The target is a DNA replication complex GINS family protein.

Target sequence: MGVIDYKTLREIQQKEVSSPKLSSLEENFYQTTAKFLEDKKCEAFSSNSITKIREYENLQKIIAIIKEKREEKILLMALRNEKINGYLTPEEKVFFENLVKALNDFRNSINQKTETVCESEALKVKVIKDIDAYKGLDGKIYGPFKQDEIVSLPKAEVEWLIKAKLAEMLVIK

Starting binder sequence: NELIEEMIYMLARLMEYFKDNPEIYELLALMLRIVINARNSGRYSGLLRAIYEFLQELEEFYEEYEEKRERERERERERS

Co-folded model of the target and the binder:
Amino acid sequence: MGVIDYKTLREIQQKEVSSPKLSSLEENFYQTTAKFLEDKKCEAFSSNSITKIREYENLQKIIAIIKEKREEKILLMALRNEKINGYLTPEEKVFFENLVKALNDFRNSINQKTETVCESEALKVKVIKDIDAYKGLDGKIYGPFKQDEIVSLPKAEVEWLIKAKLAEMLVIK
Amino acid sequence: NELIEEMIYMLARLMEYFKDNPEIYELLALMLRIVINARNSGRYSGLLRAIYEFLQELEEFYEEYEEKRERERERERERS
Repeated sequence: MGVIDYKTLREIQQKEVSSPKLSSLEENFYQTTAKFLEDKKCEAFSSNSITKIREYENLQKIIAIIKEKREEKILLMALRNEKINGYLTPEEKVFFENLVKALNDFRNSINQKTETVCESEALKVKVIKDIDAYKGLDGKIYGPFKQDEIVSLPKAEVEWLIKAKLAEMLVIK
Repeated sequence: NELIEEMIYMLARLMEYFKDNPEIYELLALMLRIVINARNSGRYSGLLRAIYEFLQELEEFYEEYEEKRERERERERERS
């Protein structure tokens, strides 16, 4: 599979369109494909052949579809926090890393307020309804709690329990 | 459909908010392109759901942010 030609690119296109998984591509795929596309451009416009111009245009579309489908799958990997696998080319690894960085920076921009507020503060709440043991956002096990029990919980747990109407803040006398 | 239009609207607003951050802006532009392509093709995928869930994380933050800006504008008006 070291040869890039029209037939090979259509086969790759078909695999990428029909499968939710990334196909295995050679490390130099994008470099070799770009060279092939440039050669076809030169051939088409040197000859002024309508047939070769159409071939070049069809090739551009095939390559664009391959690129789009792979970008979509790579974005899904980044959104799901999946690890880099061997199916990415070097160029695609850089793209993936840039996506992960952007997502992290974006989430950090959102979470700056909550991180500042959530740090080190335990709040007391009164449990409104019996609550079975559950795993909190920090990975710790909380509960079980009984109705009318007063418990001290991290602010993040307090906020969701109040939102779910399972607890209420203690009123200051 | 209604979900797709909501996603497009949210992405456009977030892109305006992050217009001075090219890294985040380009991420949102990519998501917007994918959502528009899904609308035009009528195909819905796990990627579309993943984007929607990501945007739902932001909706709560954005609503809190807009509330703060409205309060600040009201305070400025009350100052003569």

All structures and binding outcomes described here come from computation, not from experiment.

Step 1 introduces E6M+E63R, and the variant looks like a better binder than the starting design in the prediction. Neither position holds a steady target contact before or after. The pose shifts and binder E53 gains a salt bridge with target R80, so any benefit is probably indirect. Both changes enter the baseline.

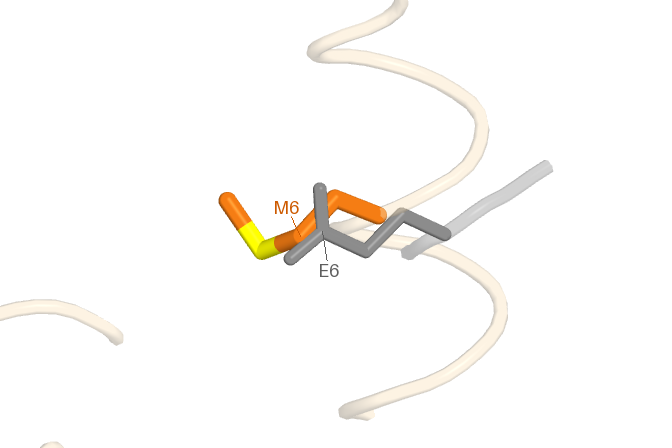
E6M, with no target residue near enough to draw; close-ups show old side chains in gray, new ones in orange and target residues in blue. Dashes in these pictures mark polar contacts in a single prediction; the text follows the consensus of the predictions, so the two can differ.

In step 2, the model says that L27F+F61L likely diminishes binding sharply. In the baseline, helix 2 residue L27 packs against target A102 and L103, and helix 3 residue F61 against target I110. The variant has no reliable pose, and either crowding at 27 or lost bulk at 61 could be responsible. The baseline stands.

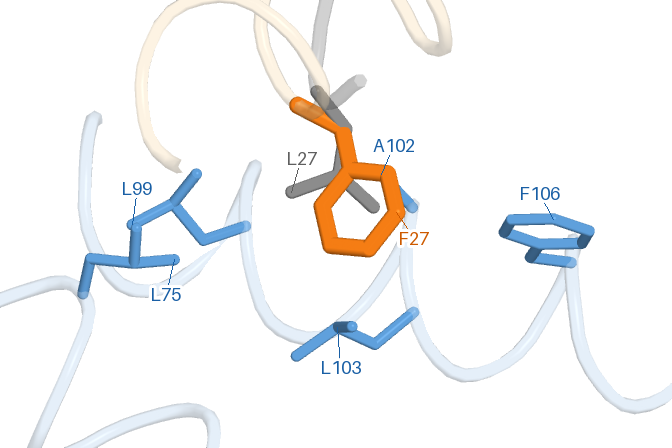
L27F beside target L75, L99, A102, L103 and F106.

After E23W+A50T in step 3, the binder is expected to show a large loss in affinity. Binder E23 had paired with target K101 and hydrogen-bonded to the A102 backbone, while binder A50 lay against target L79. No dependable pose remains. Tryptophan cannot form that salt bridge, and threonine brings a hydroxyl to a nonpolar contact. Neither is kept.

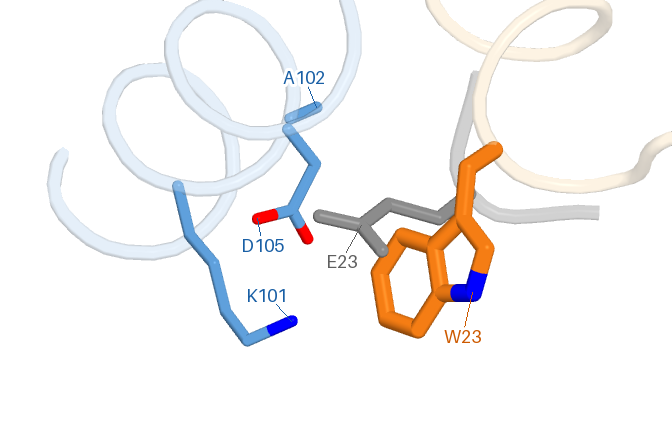
E23W beside target K101, A102 and D105.

With I24D+L47K introduced in step 4, predicted affinity falls steeply. Binder I24 had rested on target F106, and binder L47 on target E72, L75 and L76. The model cannot place the variant with confidence, plausibly because both changes put charges against hydrophobic surface. The pair is dropped.

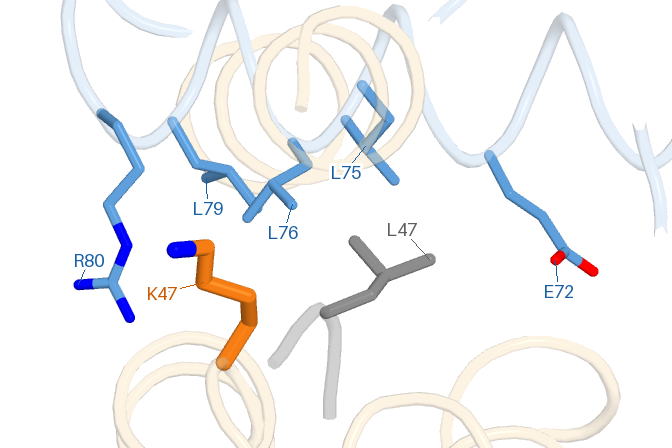
L47K beside target E72, L75, L76, L79 and R80.

With G46E+F54M in step 5, the binder may well bind more avidly, as modelled. On helix 3, G46 only grazed target L76 and R80, whereas E46 packs against the first and forms a salt bridge with the second. Binder M54 keeps target F106 but gives up L79 and L103. In the shifted pose, binder F18 adds target S109 and I110, while binder E23 leaves A102. The new charge pair is a plausible source of the gain, though it is not tested alone. Both changes join the baseline.

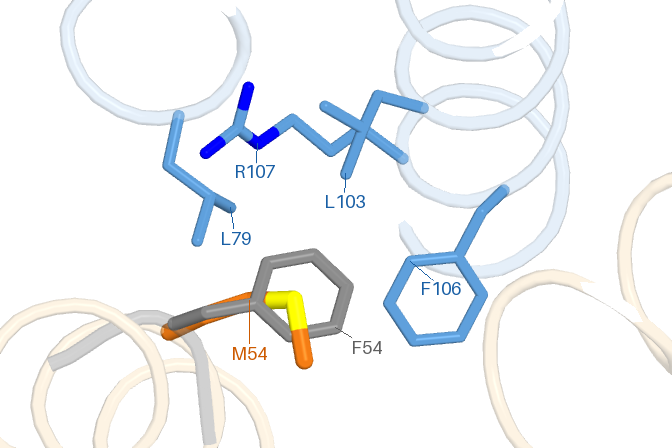
F54M beside target L79, L103, F106 and R107.

The E53P+M54H variant of step 6 looks like a far worse binder in the prediction and has no trustworthy pose. Proline removes the salt bridge from binder E53 to target R80 and may distort helix 3. Histidine is a more polar partner than methionine for target F106. The baseline stays.

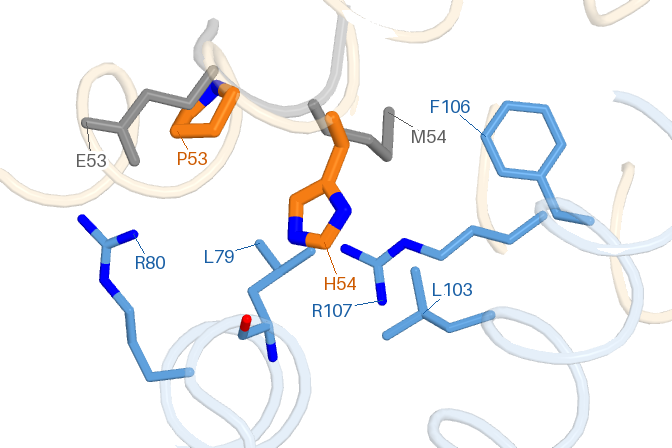
E53P+M54H beside target L79, R80, L103, F106 and R107.

According to the model, E23Y+A50I in step 7 likely diminishes binding. Binder Y23 trades the salt bridge with target K101 for packing on N98. Binder I50 still meets target L79, but the pose moves, breaking contacts from binder N37, E46 and E53 to target E68, L76 and R80, respectively. The larger residue at 50 may push helix 3 away. Neither change is retained.

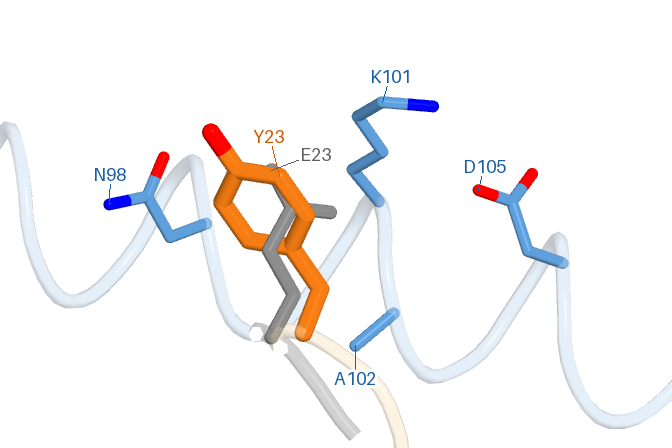
E23Y beside target N98, K101, A102 and D105.

After E23L+N37Q in step 8, the binder is expected to roughly match the baseline in affinity. Binder L23 packs against target N98, K101 and A102, losing the salt bridge but also a likely repulsion from target D105. Binder Q37 merely brushes target E68, to which N37 hydrogen-bonded. Neither polar contact appears essential, although new contacts elsewhere may compensate. The baseline is unchanged.

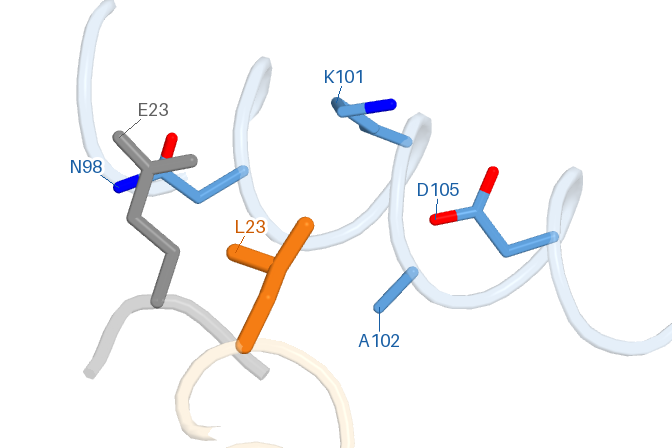
E23L beside target N98, K101, A102 and D105.

With N37H+L47F introduced in step 9, computed affinity drops sharply. Binder H37 loses the hydrogen bond to target E68, and binder F47 keeps target E72 and L76 but not L75. Binder M31, E46 and A50 also lose their packing on target L75, L76 and L79, respectively. Since step 8 tolerates losing that hydrogen bond, an oversized ring at 47 is the likelier cause. Both are discarded.

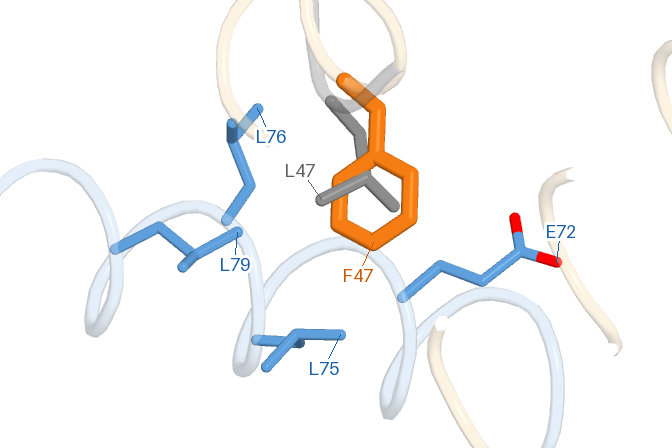
L47F beside target E72, L75, L76 and L79.

With L27V+L28F in step 10, the binder may well bind much as before, by prediction. Binder V27 moves from target A102 and L103 to L99, and F28 meets target F106 as L28 did. Both helix 2 positions stay hydrophobic, and gains elsewhere seem to offset losses. The baseline holds.

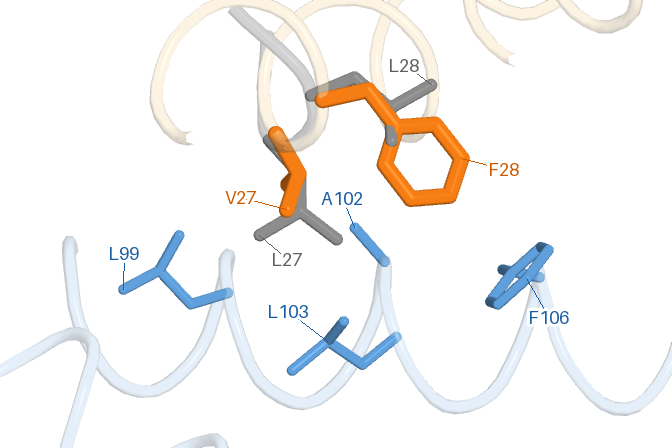
L27V+L28F beside target L99, A102, L103 and F106.

The M31Q+N37V variant of step 11 looks like a much poorer binder to the model, which finds no convincing pose. Glutamine places a polar amide where binder M31 packed against target L75, and valine cannot repeat the hydrogen bond from binder N37 to target E68. Lost hydrophobic packing is a reasonable suspect, but the changes are not separated. Neither is adopted.

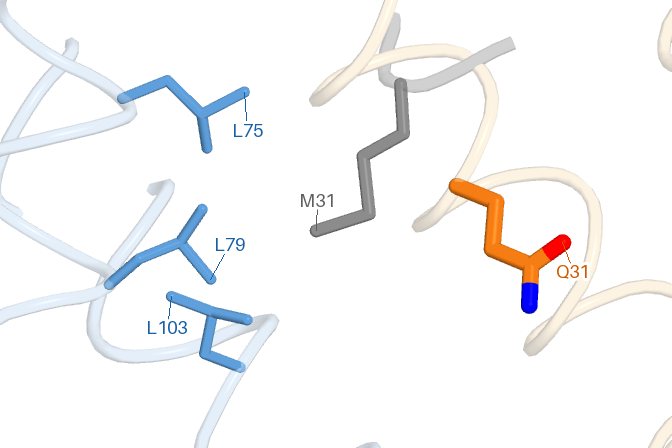
M31Q beside target L75, L79 and L103.

In step 12, the model indicates that L47V+M54F likely enhances binding. The smaller binder V47 retains target E72, L75 and L76, while the restored F54 spans target L79, L103, F106 and R107, where methionine reached only F106. Binder I51 gains target L75 and binder E57 pairs with target R107, although binder N37 loses its hydrogen bond and F18 some packing. Valine may let helix 3 settle closer, with the ring filling the hydrophobic surface more fully. Both changes enter the baseline.

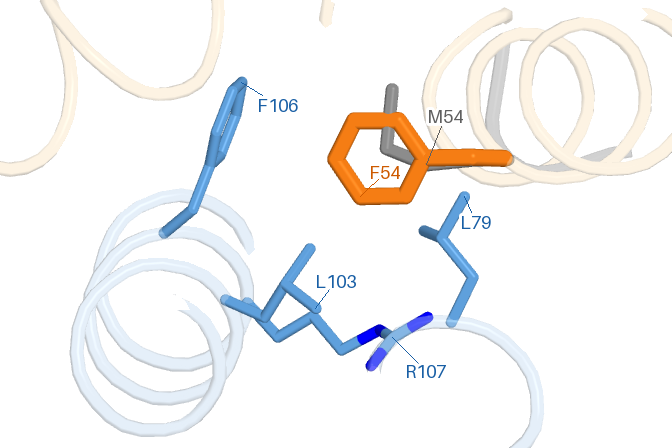
M54F beside target L79, L103, F106 and R107.

After F61Y+R79N in step 13, predicted affinity is on a par with the baseline. Binder Y61 keeps target I110 and exchanges packing on K113 for a hydrogen bond to N111, apparently an even trade. Binder position 79 has no steady contact in either form. The changes are not carried forward.

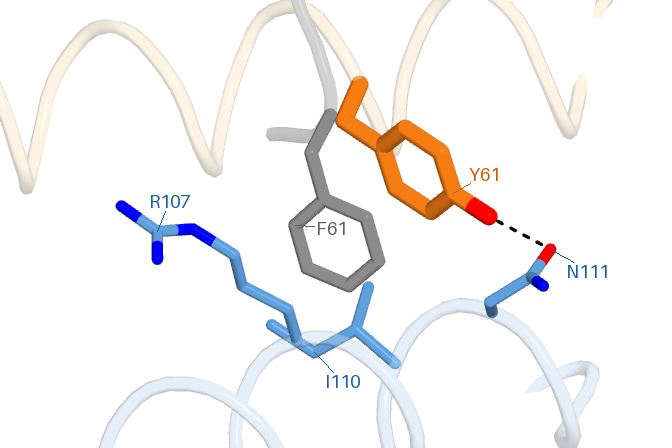
F61Y beside target R107, I110 and N111.

With Y17G+L27K introduced in step 14, modelled affinity falls heavily, and no reliable pose emerges. Binder Y17 scarcely touched target K113, but glycine may weaken helix 1. Lysine at 27 brings a charge to the nonpolar target A102 and L103, which probably costs more. The baseline remains.

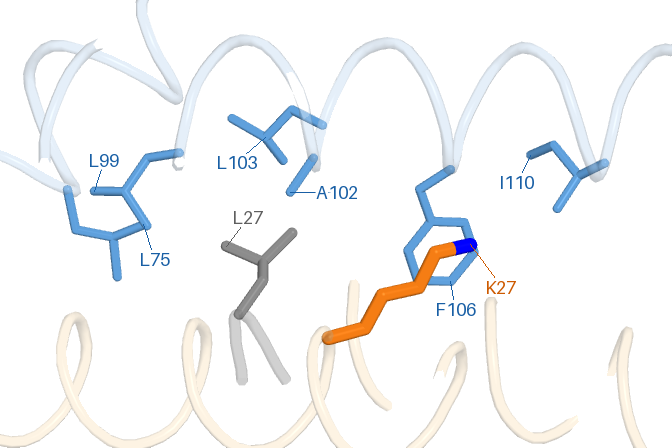
L27K beside target L75, L99, A102, L103, F106 and I110.

With L30F+E64N in step 15, the binder is predicted to bind about as avidly as before. Binder F30 keeps target L75 and adds E71 and F95, while binder N64 loses a marginal contact with target T114. There seems to be room for a ring at 30, but the extra contacts bring no evident benefit. Neither change is kept.

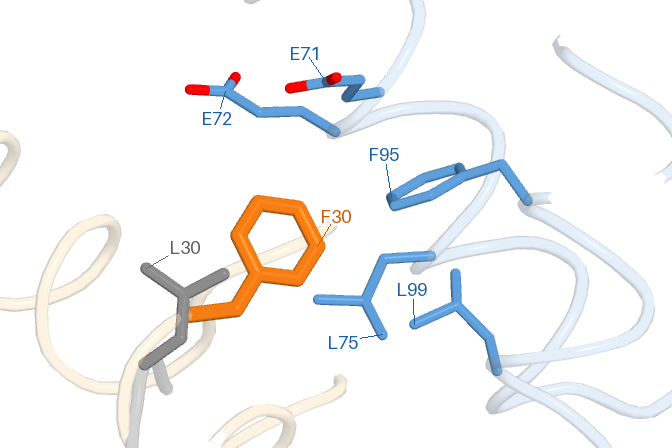
L30F beside target E71, E72, L75, F95 and L99.

The Y17E+E23Y variant of step 16 looks neither better nor worse than the baseline in the prediction. Binder E17 gains a salt bridge with target K113, while binder Y23 loses the one with K101 and only skims N98 and A102. One bridge may offset the other. Tolerance of Y23 here also points tentatively to A50I as the problem in step 7. The baseline stands.

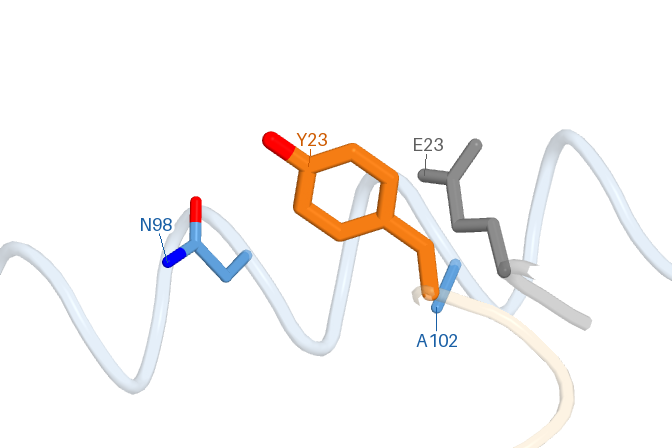
E23Y beside target N98 and A102.

The best design is that of step 12, carrying E6M+G46E+L47V+E63R, with position 54 back to phenylalanine. It has a confidently modelled interface and is predicted to bind far better than the starting design.

Final binder sequence: NELIEMMIYMLARLMEYFKDNPEIYELLALMLRIVINARNSGRYSEVLRAIYEFLQELEEFYREYEEKRERERERERERS

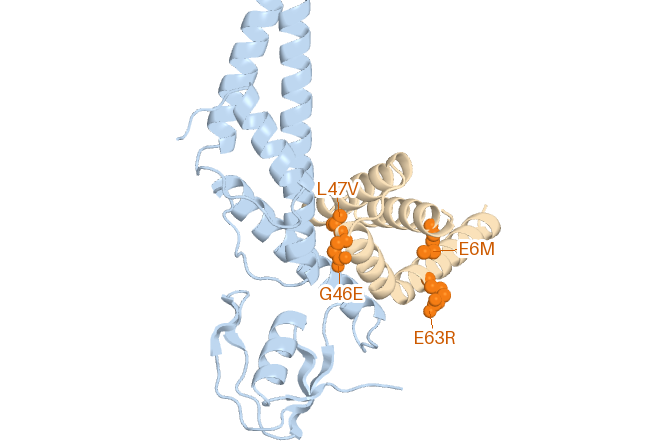
The final complex, with the target in pale blue, the binder in pale orange and side chains that differ from the start as orange spheres.

The predictions favor a binder that covers target L75, L76, L79, A102, L103, F106 and I110 with hydrophobic side chains, mainly from helices 2 and 3. Size appears to matter: valine or leucine at binder position 47, leucine or valine at 27, and alanine at 50. Positions 24 and 31 appear to need nonpolar residues. Phenylalanine at 54 makes the broadest contact, though methionine is tolerated, and position 61 accepts phenylalanine or tyrosine.

Around this core, the favored design pairs binder E46 and E53 with target R80, binder E57 with target R107, and binder R33 with target E71. The polar contacts of binder positions 23 and 37 seem replaceable. Although changes come only in pairs, the predictions argue against charged or polar residues in the core, extra bulk at 27, 47 or 50, and proline or glycine substitutions within the helices.